Side-chain swaps in a nanobody against the DjlA N-terminal domain

The site on this target, a co-chaperone DjlA N-terminal domain-containing protein from a Gammaproteobacteria bacterium, poses a mixed chemical problem. Its helices interleave aliphatic side chains with charged ones and run into an acidic C-terminal tail. A binder has to cover the nonpolar surface without stranding the charges beside it. All structures and binding effects described here are computed, and none comes from experiment.

Target sequence: MQLMEPGYLEGKSRSARAMRDLFIAGAILIAEADRGITEKERAVLKGFLGEAYAIDKLDSARLATLLPQRITDVKNETAFSQRMQVIRDLCLVASADKPVATGEVLVLNRIAEGLEVPLSFVEQSLDIPSDLD

Starting nanobody sequence: QVQLVESGGGLVQAGGSLRLSCAASGINFLFYNMAWYRQDPGKQRALVARITVGGSIDYDDSVKGRFTISRDNAKNTVHLQMNSLKPEDTAVYYCNADNSDRGLNYWGQGTQVTVSS

Predicted complex (target, then binder):
Amino acid sequence: MQLMEPGYLEGKSRSARAMRDLFIAGAILIAEADRGITEKERAVLKGFLGEAYAIDKLDSARLATLLPQRITDVKNETAFSQRMQVIRDLCLVASADKPVATGEVLVLNRIAEGLEVPLSFVEQSLDIPSDLD
Amino acid sequence: QVQLVESGGGLVQAGGSLRLSCAASGINFLFYNMAWYRQDPGKQRALVARITVGGSIDYDDSVKGRFTISRDNAKNTVHLQMNSLKPEDTAVYYCNADNSDRGLNYWGQGTQVTVSS
């Protein structure tokens, strides 16, 4: 998978750092939601974070405790379009292994709710059929 | 077809407990905020408890510490554990499913809770 816009992952601004910190926490929690990080999920994560990134040194339990503050930081430091971008990128991680597991959707919904990103955007980004015919 | 089916209501003595359940079908359950409302005769429905898609929970002040809302996403059900019941808790209780960004809102038929002194 090739990243379309890795700007915040390499940026040094306060907003870029907040977005990157939230992406890392969200992505690891999504990847470990049901059965740990799969090889497909690992490949997607390395596409975002770089091949040399030490994914195995990340502590998901610690990231879970940091998640509420990291959501708040992004909400306070970014525009709506930036919050949409983080959610879209997290949906790409969740979509690495289809069908998307319930645990992955729950992590996405928690983050999207805190960022005030519409849940319909999550539904569409995951290719989940709408309740509306 | 969307259905919200409440159960668990009934008559109970003050100080007792009831557990309300609401089984949802025909919706993408993970994308709905779930809630319990009550309705007194001649009044509008009032929020009792809500649990959001992100897991945030909100209670009316009158029930905090006595009622607990929970959702079971595997079974598409929402529950209201009602402890330390008082006569003023007597009402019809309605299950609600809300997806406000799509403008979708659904109600069950209601279940009567009656608390006798």
């Amino acid at each position: 998978m090739q990243l379309m816009e890795p700007g915040y992952l390499e940026g040094k601004s306060r907003s870029a750092r907040a977005m990157r910190d939230l992406f890392i926490a969200g992505a690891i929690l999504i990847a470990e939601a049901d059965r740990g990080i799969t090889e497909k999920e690992r490949a997607v994560l390395k596409g975002f974070l770089g091949e040399a990134y030490a994914i195995d040194k990340l502590d998901s339990a610690r990231l879970a405790t940091l998640l509420p503050q990291r959501i708040t930081d992004v909400k306070n430091e970014t525009a709506f379009s930036q919050r949409m971008q983080v959610i879209r990128d997290l949906c790409l991680v969740a979509s690495a292994d289809k069908p998307v597991a319930t645990g992955e959707v729950l992590v996405l919904n928690r983050i999207a709710e805190g960022l005030e990103v519409p849940l319909s955007f999550v539904e569409q980004s995951l290719d989940i059929p709408s309740d509306l015919d | 077809q969307v259905q919200l089916v409440e159960s668990g209501g009934g008559l109970v003595q003050a100080g007792g407990s009831l557990r309300l359940s609401c089984a949802a079908s025909g919706i993408n359950f993970l994308f709905y905020n779930m809630a319990w409302y009550r309705q007194d005769p001649g009044k509008q429905r009032a929020l009792v408890a809500r649990i959001t898609v992100g897991g945030s929970i909100d209670y009316d002040d009158s029930v905090k510490g006595r009622f607990t809302i929970s959702r079971d996403n595997a079974k598409n059900t929402v529950h209201l554990q009602m402890n330390s019941l008082k006569p003023e808790d007597t009402a019809v209780y309605y299950c609600n499913a809300d997806n406000s960004d799509r403008g979708l809102n659904y109600w069950g038929q209601g279940t009567q809770v009656t608390v006798s002194s």

Residues are numbered sequentially along each chain, not by an antibody scheme. Each mutant is made from and compared with the incumbent, the best design so far, and its swaps carry forward only if it takes that place.

G54→E/R102→Y is predicted to weaken binding greatly. The mutant has no reliable pose, so only the old contacts can be read. In the incumbent, G54 of CDR2 grazes target N109, R110 and E113, while R102 of CDR3 forms a salt bridge with target E123 and a hydrogen bond with S130. Placing a carboxylate near E113 and removing the charge opposite E123 could both be costly.

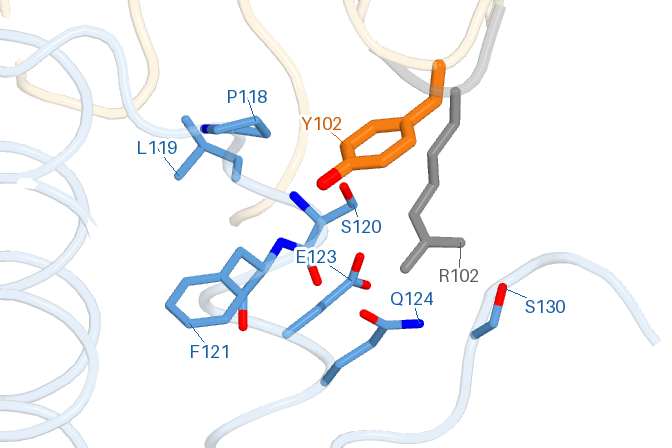
R102→Y laid onto the incumbent's pose near target S120, E123 and S130, with the old side chain gray, the new one orange and target residues blue. Only one of the repeated predictions is pictured each time, with dashes for its possible hydrogen bonds; only those that persist from model to model count as bonds in the text.

The R102→K/L104→F variant is predicted to bind the target worse. Lysine keeps the bridge to target E123 but gives up arginine's contacts with S120 and S130. Also in CDR3, L104 rests against target L132, whereas phenylalanine only brushes D131. The lost nonpolar contact may matter, but the two swaps cannot be separated.

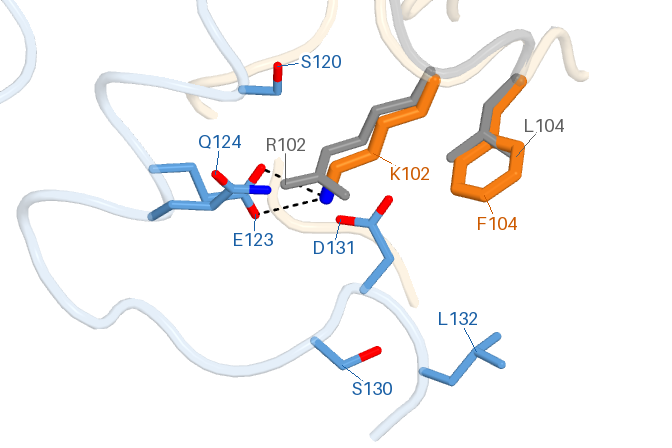
R102→K/L104→F with target S120, E123, S130, D131 and L132.

The F31→K/T52→R substitution sharply reduces predicted affinity. No dependable pose emerges. In the incumbent, F31 of CDR1 lies among target V105, N109, L119, V122, E123 and I128, and T52 of CDR2 hydrogen-bonds to target E113. Lysine probably suits that largely nonpolar patch poorly, and arginine may be too long to take over threonine's bond.

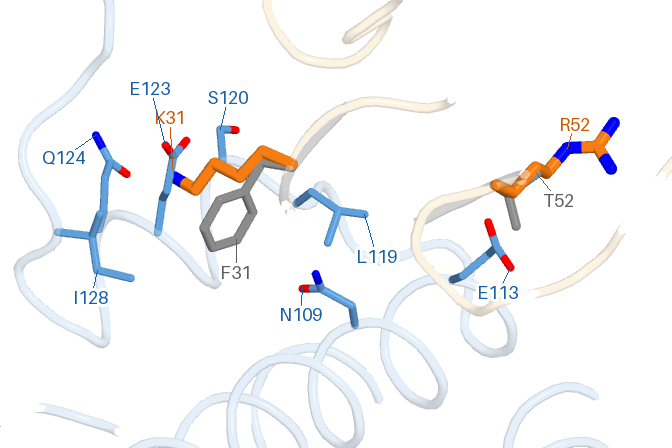
F31→K/T52→R laid onto the incumbent's pose near target N109, E113, L119, E123 and I128.

Y32→K/R102→K improves predicted binding, and this mutant becomes the incumbent. In CDR1, the hydrogen bond from Y32 to target D131 gives way to a salt bridge from K32. K102 stays against target S120 and paired with E123, though without the bond to S130. Binder N28 loses its side-chain hold on D131, and binder F31 leaves target L119. In exchange, binder G26 forms a backbone hydrogen bond with target L132, and binder I27 and Y106 engage D131. A positive charge facing the acidic tail is a plausible source of the gain, although neither swap is tested alone.

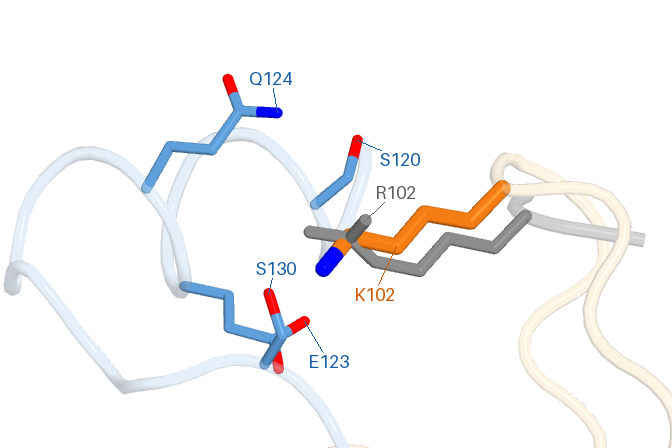
R102→K with target S120, E123, Q124 and S130.

The N28→K/D101→S variant is expected to bind much worse. It cannot be placed on the target with confidence. In the incumbent, N28 of CDR1 hydrogen-bonds to target E123 and the backbone of P129, and D101 of CDR3 accepts hydrogen bonds from the backbone of target L119 and S120. Lysine lacks the compact amide, and serine lacks a carboxylate to receive backbone NH groups, so either swap could undo an anchor.

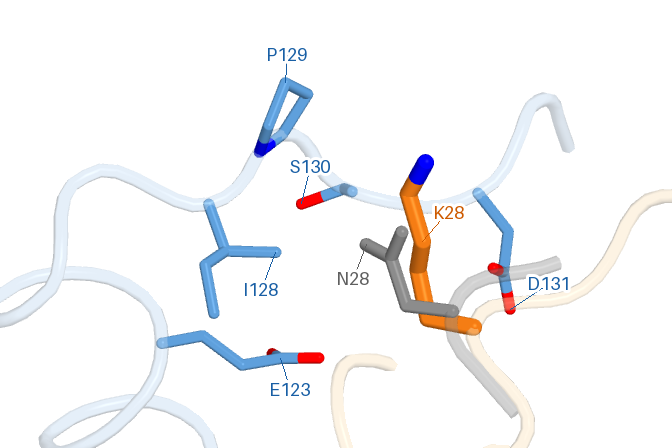
N28→K with target E123, I128, P129, S130 and D131.

The G26→P/V53→I substitution greatly lowers modelled affinity. Again no trustworthy pose is found. Proline restricts the backbone and removes its NH, which could disrupt the bond between binder G26 and target L132. V53 of CDR2 sits against target N109 and L119, where an extra carbon may not fit.

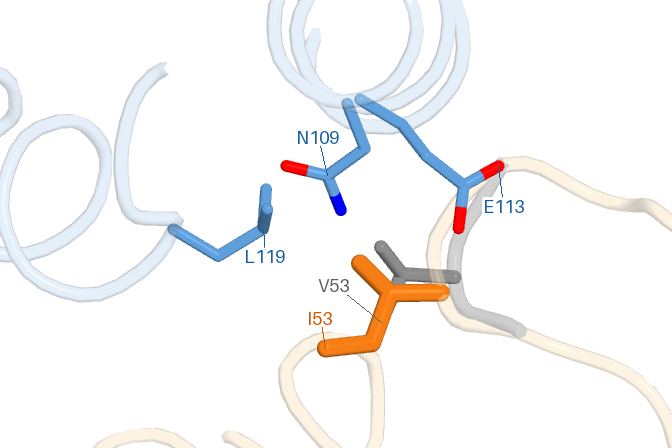
V53→I with target N109, E113 and L119.

G26→L/T52→H is predicted to weaken binding. L26 preserves the backbone bond to target L132 and adds nonpolar contact with it. H52 touches target E113 but does not make threonine's hydrogen bond. That loss, or the loss of glycine's flexibility, may outweigh the added contact.

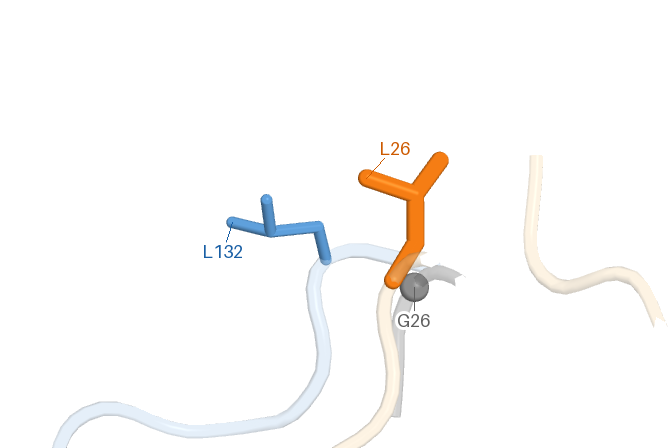
G26→L with target L132.

The N28→D/F31→Y variant is computed to bind far worse. With no credible pose, the explanation rests on the incumbent. Aspartate cannot donate hydrogen bonds as the N28 amide does, and it brings negative charge between target E123 and D131. Tyrosine adds a hydroxyl to a ring surrounded by target V105, V122 and I128, where it may find no partner.

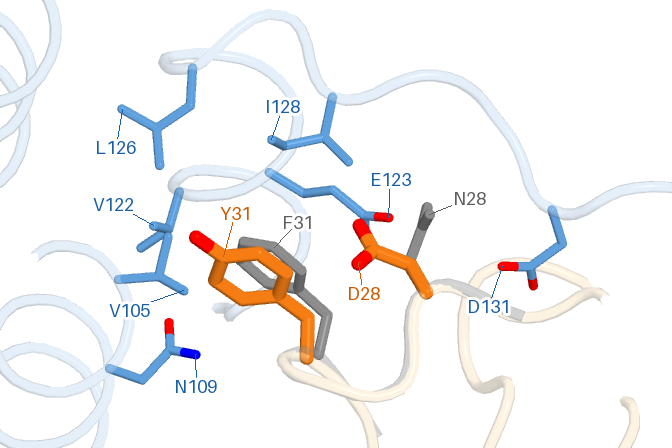
N28→D/F31→Y laid onto the incumbent's pose near target V105, V122, E123, I128 and D131.

The N28→R/K102→S substitution causes a large drop in predicted affinity. R28 forms a salt bridge with target E123 and keeps the bonds to P129 and D131, but S102 has no lasting contact with the target. The tail contacts of binder G26 and I27 disappear, as does the hydrogen bond from binder Y106 to target D131. Supplying the charge from position 28 apparently does not make up for these losses.

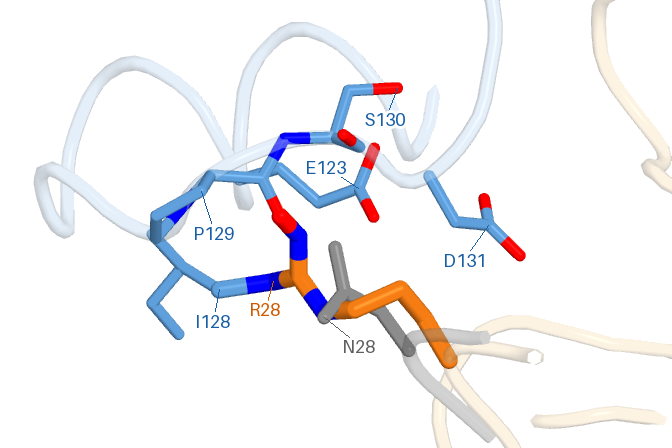
N28→R with target E123, I128, P129 and D131.

G26→P/L30→G strongly weakens modelled binding. P26 loses the backbone bond to target L132 and only skims D131. L30 of CDR1 covers target T102 and V105, which glycine leaves bare, retaining only the backbone bond to N109. Binder Y106 also releases target D131, and binder K102 leaves target S120. Each swap removes a contact, so both may contribute.

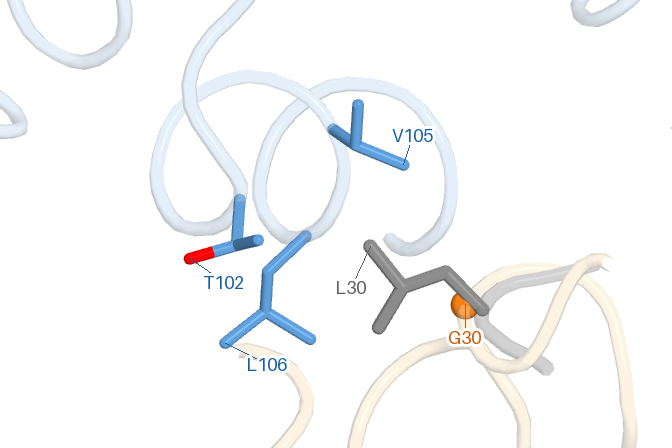
L30→G with target T102, V105 and L106.

The V53→I/D101→S variant is predicted to bind much more weakly. It yields no reliable pose. The swaps alter contacts on either side of target L119, enlarging the side chain next to N109 and removing the carboxylate that holds the L119–S120 backbone. Each has already appeared in a mutant that could not be placed, but which does more harm is unresolved.

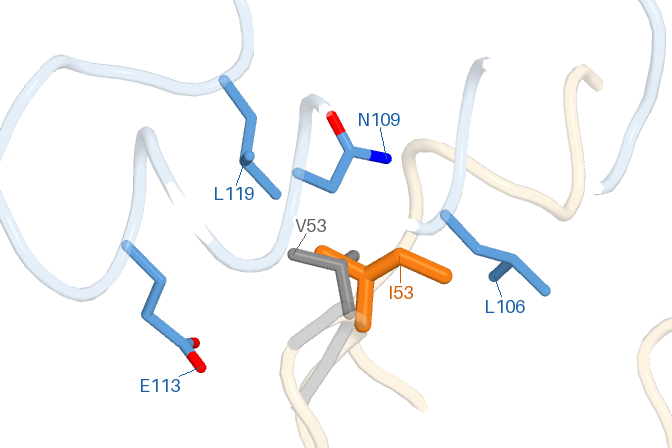
V53→I with target L106, N109, E113 and L119.

The G26→L/L30→V substitution reduces expected affinity. This time L26 loses the backbone bond to target L132 and barely reaches the tail. The shorter V30 keeps target V105 and N109 but exchanges T102 for L106. Every replacement of binder G26 so far accompanies a loss, which suggests, without proving, that the loop benefits from glycine.

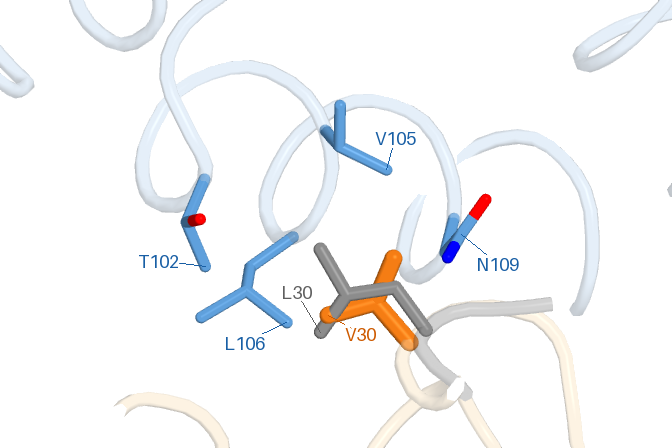
L30→V with target T102, V105, L106 and N109.

G54→H/K102→Y weakens computed binding. H54 leans on target R110 and E113, and Y102 spreads over target S120, S130 and L132. However, the salt bridge to E123 becomes a neutral hydrogen bond, and the bonds from binder T52 to target E113 and from binder G26 to target L132 are lost. The extra ring contacts seem a poor exchange for these polar pairings.

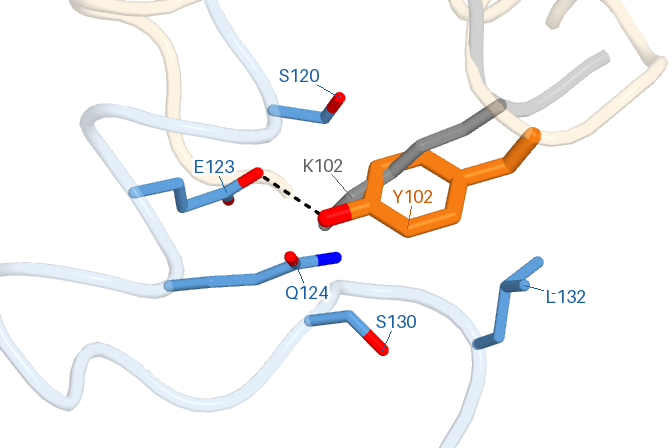
K102→Y with target S120, E123, S130 and L132.

The F31→W/T52→S variant is modelled as a poorer binder. Serine retains the hydrogen bond to target E113. Tryptophan reaches target L126 and keeps V105, E123 and I128, but leaves N109 and V122, while binder N28 loses its bond to target E123. The larger ring probably sits differently and disturbs its neighbor, though a cost from losing threonine's methyl is not excluded.

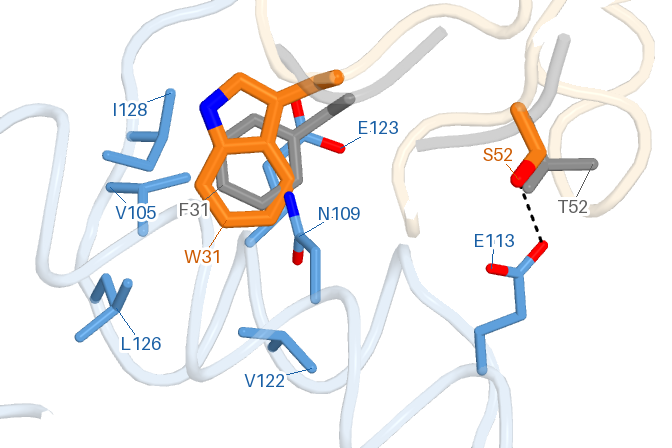
F31→W/T52→S with target V105, N109, E113, V122, E123, L126 and I128.

The L30→V/N33→M substitution lowers predicted affinity. V30 again trades target T102 for L106. N33 of CDR1 has only a glancing contact with target L119, and methionine makes no steady contact at all. Binder N73 gains target L106, while binder D101 slips off target P118. These small shifts do not clearly explain the result.

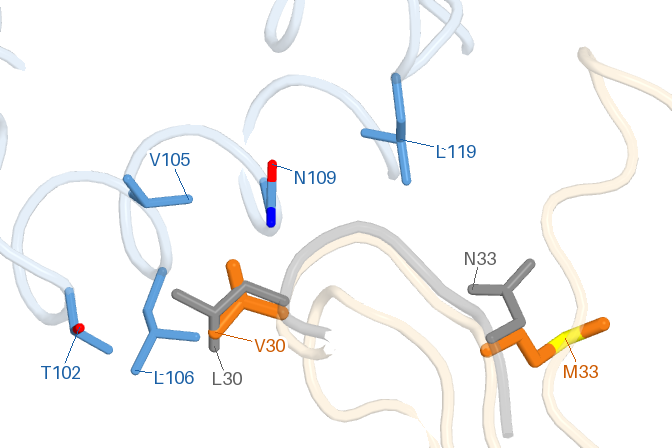
L30→V/N33→M with target T102, V105, L106, N109 and L119.

K32→Y/T52→R is expected to weaken binding severely. Restoring tyrosine turns the salt bridge with target D131 back into a hydrogen bond, and binder G26 and I27 lose the tail contacts that arrived with K32. R52 lies against target E113 without a salt bridge or hydrogen bond. Opposite charges evidently need suitable geometry to pair, and both swaps may share the loss.

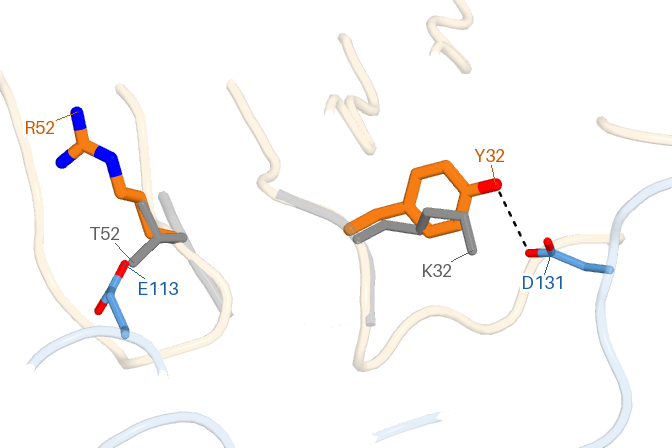
K32→Y/T52→R with target E113 and D131.

The G54→S/K102→R variant is predicted to bind far better, and it becomes the incumbent. Where glycine only grazes the helix, S54 rests against target R110 and hydrogen-bonds to E113 through both backbone and side chain. R102 makes the same contacts as lysine, with target S120 and E123. The new bonds point to serine, small enough to fit and able to donate to a carboxylate, but arginine may also contribute.

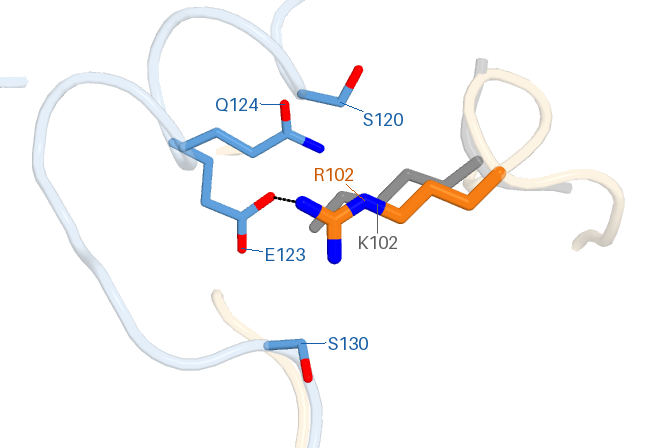
K102→R with target S120, E123, Q124 and S130.

This mutant is the best design overall. Because position 102 has returned to arginine, it differs from the start only by Y32→K/G54→S, and it is predicted to bind far better, with a confidently modelled interface.

Final nanobody sequence: QVQLVESGGGLVQAGGSLRLSCAASGINFLFKNMAWYRQDPGKQRALVARITVSGSIDYDDSVKGRFTISRDNAKNTVHLQMNSLKPEDTAVYYCNADNSDRGLNYWGQGTQVTVSS

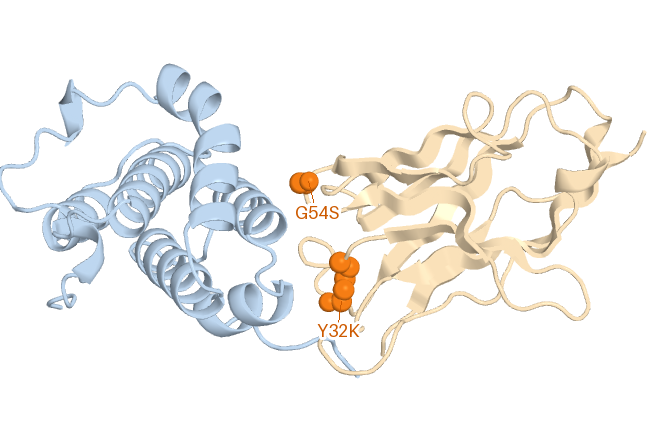
The final complex, with the target pale blue, the binder pale orange and the side chains that differ from the start as orange spheres.

The predictions favor a binder that gives each acidic group at the site a partner of suitable reach. Target D131 is best served by lysine at binder position 32, E123 by a positive side chain at 102 and the amide of binder N28, and E113 by small hydroxyl side chains at binder T52, S54 and S56. Binder L30, F31 and V53 supply moderately sized nonpolar cover around target V105, L119, V122 and I128. Binder D101 holds the backbone of target L119 and S120, and binder G26 pairs with the backbone of target L132.

The modelled losses argue against charge at binder position 28, a charged, hydroxylated or larger side chain at 31, bulk at 52 to 54, shortening of L30, replacement of G26, and neutral residues at 101 or 102. Since all swaps come in pairs, these preferences are inferences about individual positions.